The target is a DUF302 domain-containing protein.

Target sequence: MPDEKLKKLCDNATAAHARIQQEFITINPIVGVSQHMRQNGVPADAMTIECFGSDKRIILVLHDQAPDLISYQLTYKDKDPEKAFMRIPFSEMTADKLYELIKEYFA

Starting antibody Fv, numbered sequentially along each chain: VH: EVHLLESGGNLVQPGGSLRLSCAASGFTGFVLKESWVRQAPGKGLEWVSGVHTIVDIADYADAVKGRFTITRDNSKNTLYLQMNSLRAEDTAIYYCAKVYGSVDGTFHTSWGQGTLVTVSS VL: DIQMTQSPSSLSASVGDRVTITCQASQDISSLLAWYQQKPGKAPELRIYDASKLHTGVPSRFSGSGSGTDFTFTISSLQPEDIATYYCQQYKSTLWTFGPGTKVDIK

All structures and binding effects described here are computed predictions, and none has been measured.

## Variant 1

In VH, G to K at position 29 with V to D at position 55 is predicted to impair binding. VH G29 originally grazes target D80 and P81, while VH V55 rests against target H63 and A66. The variant cannot be placed reliably, so the cost of a charge at that packing site remains conjecture.

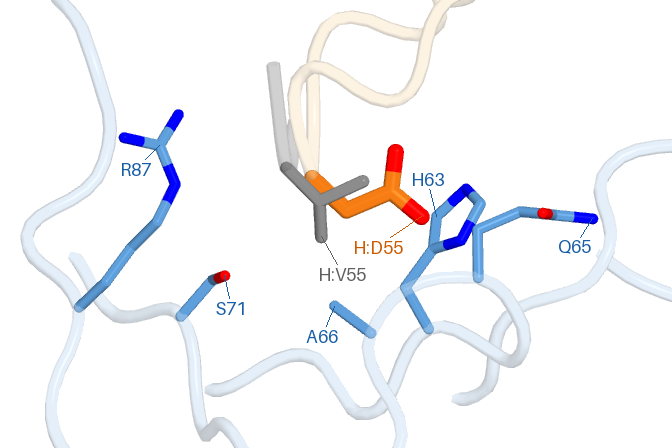
VH V to D at position 55, overlaid on the earlier pose, with the old side chain gray, the new orange, and target H63, Q65 and A66 blue. Each close-up shows one of several predicted models, with close polar atoms joined by dashes; only those that persist from model to model count as bonds in the text.

## Variant 2

Changing VH F to L at position 30 and I to V at position 57 is predicted to improve binding greatly. Of target I59, P81 and F85, the smaller VH L30 retains only F85. VH V57 keeps target Q65 but leaves A66, and VH H52 gains target P43. Smaller side chains may let the loops settle better, although the contacts hardly explain so large a gain. Both changes are carried forward.

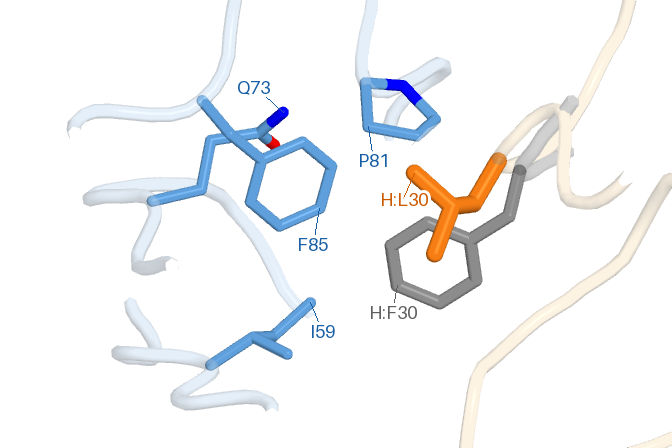
VH F to L at position 30, beside target I59, P81 and F85.

## Variant 3

With VH F to V at position 27 and G to Q at position 29, the variant outperforms the running best in silico and replaces it. VH position 27 gives up a marginal contact with target D80. VH Q29 now hydrogen-bonds to the backbone of target K79, and VH T28 pairs backbone to backbone with target E82, plausibly fastening CDR-H1 to this target loop.

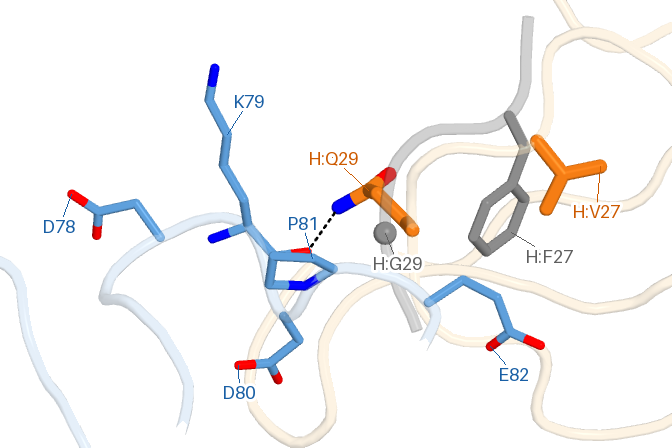
VH G to Q at position 29 and F to V at position 27, along target D78 to E82.

## Variant 4

VH I to Y at position 54 and G to H at position 101 are together predicted to be severely damaging. In the running best, VH I54 lies against target V61 and F85, its backbone bonded to R87, and VH G101 skims target K79 and D80. Either ring may be too bulky, but there is no dependable pose to confirm this.

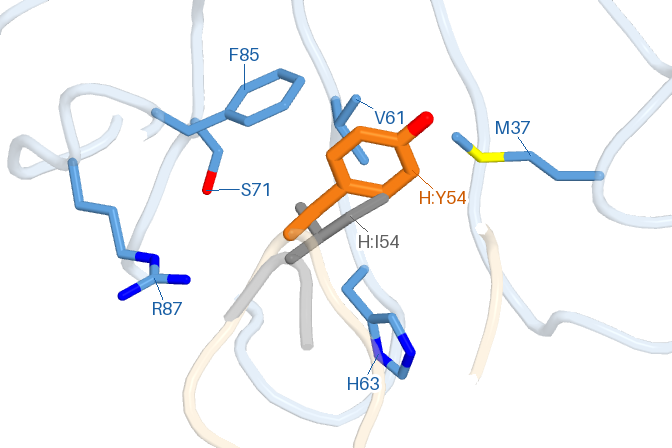
VH I to Y at position 54, near target V61, F85 and R87.

## Variant 5

Combining VH G to D at position 101, VH D to E at position 104 and VL Y to T at position 91 is expected to hurt considerably. VH D101 gains a hydrogen bond to target H36, but VH position 104 loses its salt bridge to target R57, and VL position 91 stops packing against target N40. The pose shifts and CDR-H1 loses backbone bonds to target D80 and E82, for which the new contacts apparently cannot compensate.

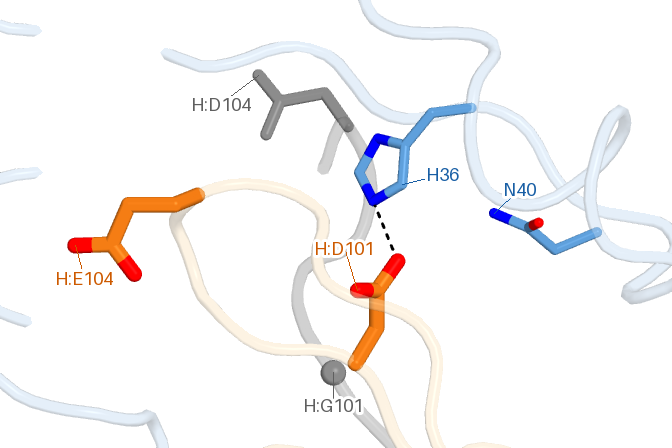
VH D to E at position 104 and G to D at position 101, with target H36 and N40 and the old binder overlaid on the new pose.

## Variant 6

VH V to F at position 103 with VL L to H at position 32 underperforms by a wide margin in silico. VH F103 still meets target M37, A46 and I59 but lacks valine's backbone bond to target D80. VL position 32 exchanges packing against target Q39 and N40 for glancing contacts. CDR-H1 again loses its backbone bonds, suggesting that the disturbance spreads beyond the changed residues.

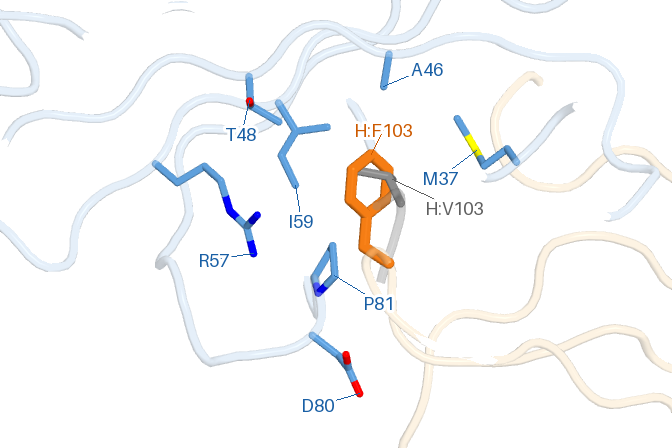
VH V to F at position 103, among target M37, A46, I59 and D80.

## Variant 7

The pairing of VH V to Y at position 55 and V to I at position 103 is predicted to impair binding sharply. Beforehand, VH V55 contacts target H63 and A66, and VH V103 occupies the hydrophobic patch around target I59. Tyrosine is the more drastic substitution, but the variant has no trustworthy pose, and this result cannot separate the changes.

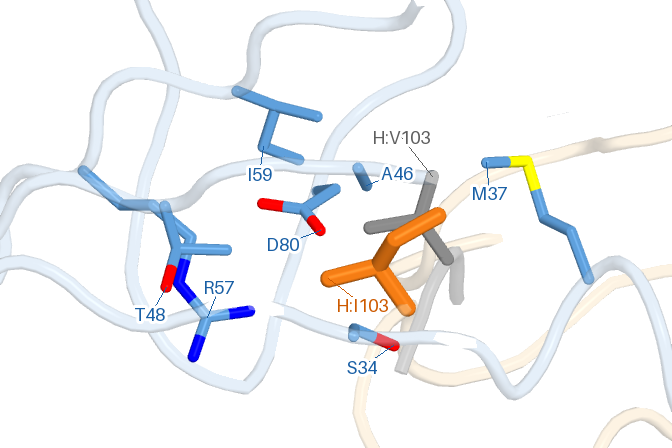
VH V to I at position 103, with target M37, A46 and I59.

## Variant 8

In VH, H to W at position 52 plus T to R at position 109 is predicted to be advantageous, and both join the running best. VH W52 keeps histidine's contacts with target P43, H63 and Q65 and adds V42, probably because the broader ring covers more nonpolar surface. VH R109 just reaches target N40, where threonine had no stable contact. VH D104 also escapes the like charge of target E50, although VL T94 leaves target P43.

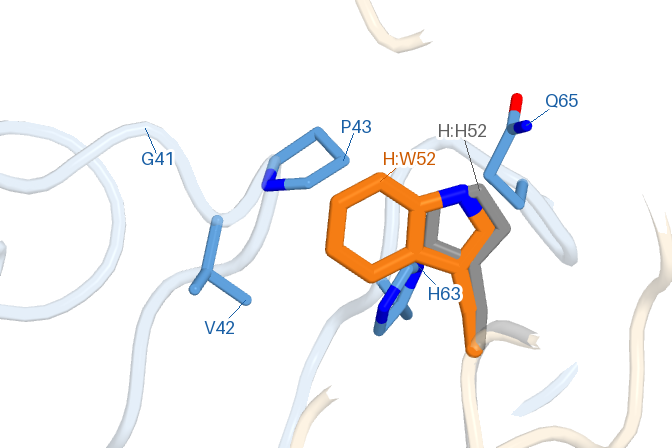
VH H to W at position 52, against target V42, P43, H63 and Q65.

## Variant 9

VH L to I at position 30, D to Q at position 104 and R to K at position 109 are jointly expected to hurt. VH I30 reproduces leucine's contacts, and VH K109 loses only a faint touch on target N40. At VH position 104, the salt bridge to target R57 becomes a neutral hydrogen bond, a plausible cost even though repulsion from target D80 is relieved.

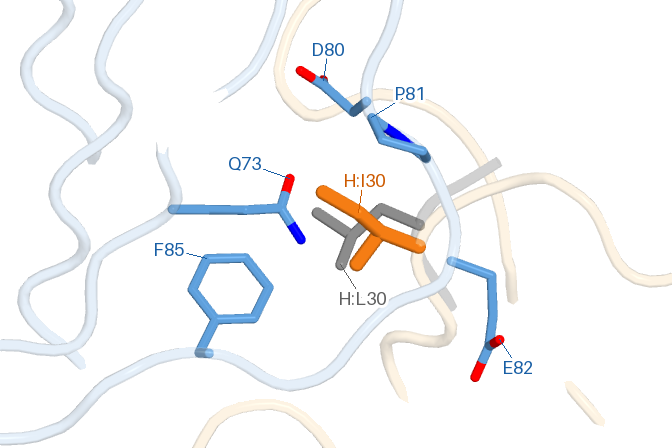
VH L to I at position 30, beside target D80 and F85.

## Variant 10

Reverting VH L to F at position 30, alongside VH D to E at position 59, is predicted to be damaging. VH E59 turns a weak contact with target Q65 into a hydrogen bond. VH F30 spreads over target P81, E82, K83 and F85 but forfeits the backbone bond to D80. VH T28, S102 and V103 also lose bonds to this loop, suggesting that the ring displaces it.

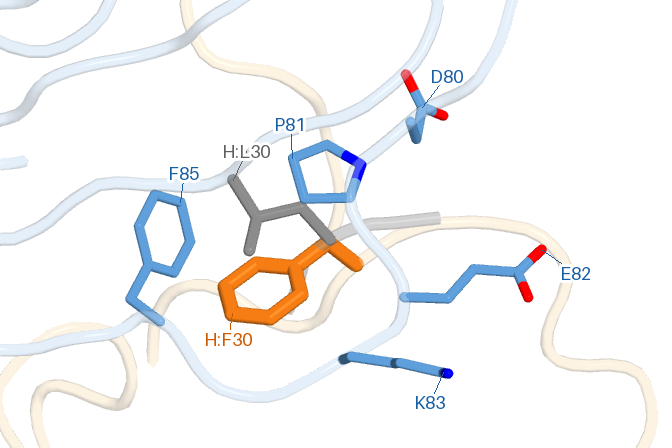
VH L to F at position 30, with target D80 to K83 and F85.

## Variant 11

The variant carrying VH V to A at position 31 and I to L at position 54 underperforms heavily in silico. VH L54 adds target H63 and S71 to isoleucine's contacts, and VH D56 gains a salt bridge to target R87. However, VH positions 28, 30 and 31 lose their backbone bonds to target D80 or E82. The gains in CDR-H2 seem to count for less than this grip by CDR-H1.

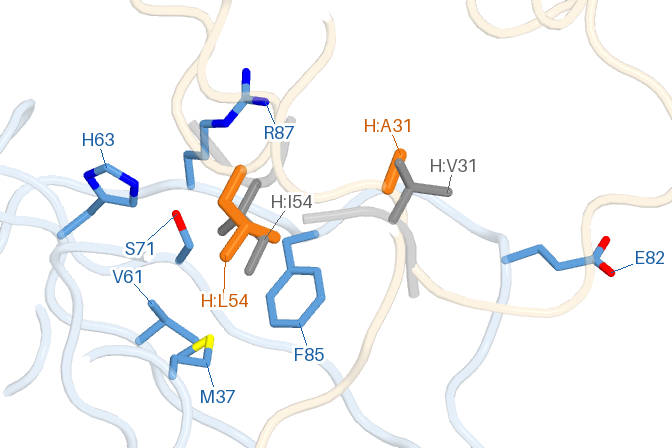
VH I to L at position 54 and V to A at position 31, near target V61, E82, F85 and R87.

## Variant 12

Together, VH L to G at position 32, V to T at position 57 and F to W at position 107 are predicted to impair binding. Lacking a side chain, VH G32 scarcely reaches target V42. VH T57 keeps target Q65, and VH W107 trades target H36 for V42. Lost backbone pairing by VH T28 and L30 may add to the cost of removing leucine.

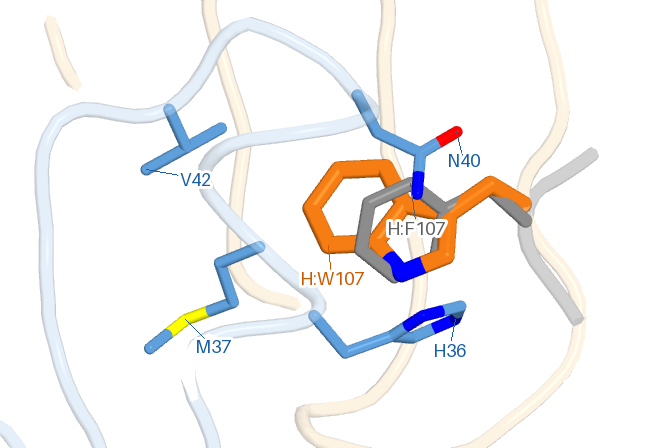
VH F to W at position 107, beside target H36, M37, N40 and V42.

## Variant 13

VH V to T at position 31, L to F at position 32 and V to I at position 103 are expected to help, and all are kept. VH T31 retains the backbone bond to target E82 and adds a bond through its hydroxyl. VH F32 extends from target V42 to M37. VH I103 leaves target A46 but holds M37, I59 and the bond to D80. The gain probably reflects new contacts made without disturbing the backbone bonds. Since isoleucine is accommodated here, VH Y55 becomes the likelier problem in variant 7.

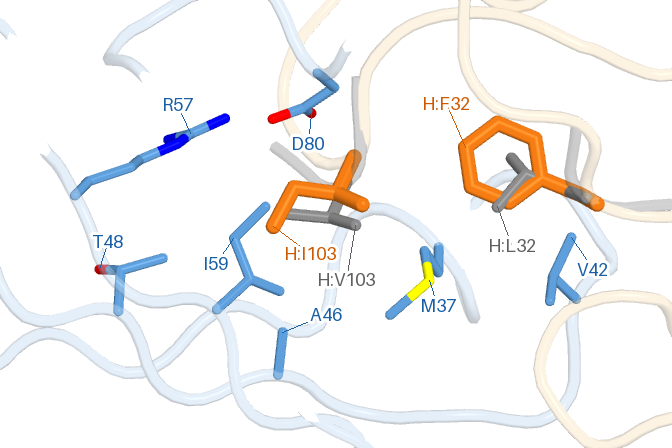
VH V to I at position 103 and L to F at position 32, among target M37, V42, I59 and D80.

## Variant 14

Changing VH L to F at position 30 and F to K at position 107 is predicted to be highly damaging. VH F30 again sacrifices the backbone bond to target D80, and VH T28 and T31 lose theirs to target E82. Where phenylalanine covers target H36, M37, N40 and V42, VH K107 keeps only N40. A flexible, charged chain presumably suits this partly nonpolar surface poorly.

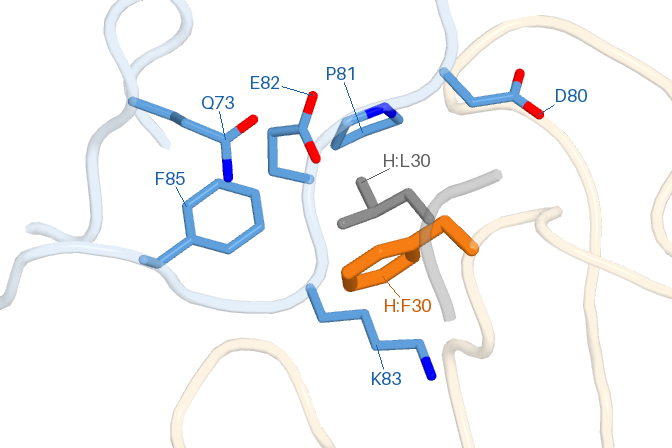
VH L to F at position 30, near target D80, P81, E82 and F85.

## Variant 15

VH Q to V at position 29 with S to Y at position 102 is predicted to be tolerated, with no clear gain, so the running best stands. Both glutamine and valine at VH position 29 now only brush target K79 to E82. VH Y102 replaces serine's hydrogen bond to target D80 with wider packing along D78 to D80, apparently an even exchange.

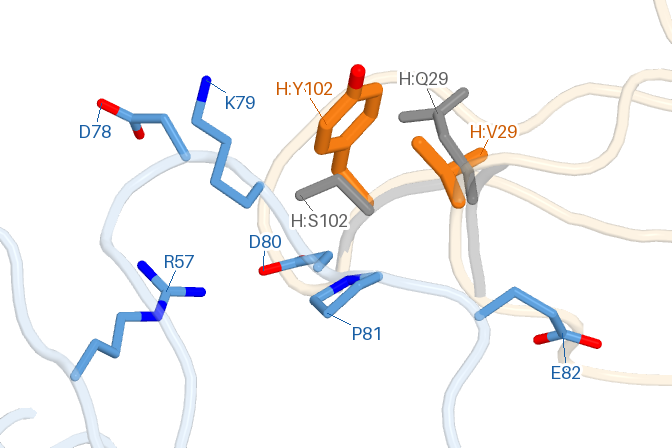
VH S to Y at position 102 and Q to V at position 29, along target D78 to E82.

## The resulting design

Variant 13, which also carries the changes of variants 2, 3 and 8, is the best overall and far outperforms the starting design in silico.

Its sequence: VH: EVHLLESGGNLVQPGGSLRLSCAASGVTQLTFKESWVRQAPGKGLEWVSGVWTIVDVADYADAVKGRFTITRDNSKNTLYLQMNSLRAEDTAIYYCAKVYGSIDGTFHRSWGQGTLVTVSS VL: DIQMTQSPSSLSASVGDRVTITCQASQDISSLLAWYQQKPGKAPELRIYDASKLHTGVPSRFSGSGSGTDFTFTISSLQPEDIATYYCQQYKSTLWTFGPGTKVDIK

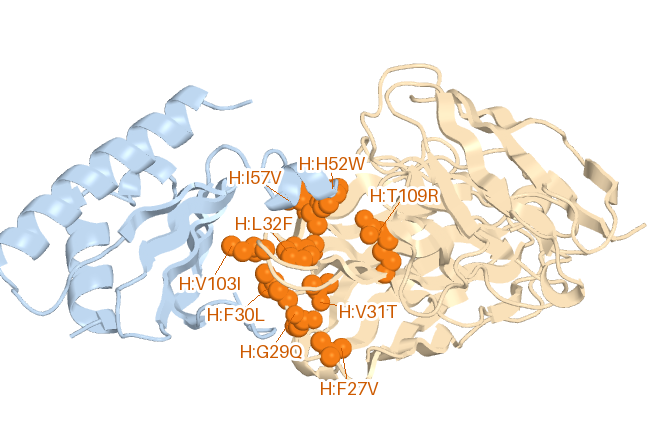
The final complex, with the target pale blue, the binder pale orange and side chains that differ from the start as orange spheres.

The predictions favor a binder that preserves backbone hydrogen bonds to target D80 and E82, since every variant seen to lose the pairing of VH T28 with target E82 fares worse. Along this loop they prefer leucine to phenylalanine at VH position 30, with a hydrogen-bonding threonine at 31.

Elsewhere they favor aromatic residues at VH positions 32, 52 and 107 (F, W and F) over the surface around target M37, V42 and P43. Branched aliphatic residues suit VH positions 54 (isoleucine, against target V61 and F85), 55 (valine, against target H63 and A66) and 103 (valine or isoleucine, against target M37 and I59). VH D104 supplies the charge opposite target R57, while VL L32 and Y91 rest on target N40.

The changes to avoid appear to be rings at VH positions 30, 54, 55 and 103, charges at VH 55 and 107, and replacement of VH D104. Because every variant combines several changes, these preferences for single positions remain inferences.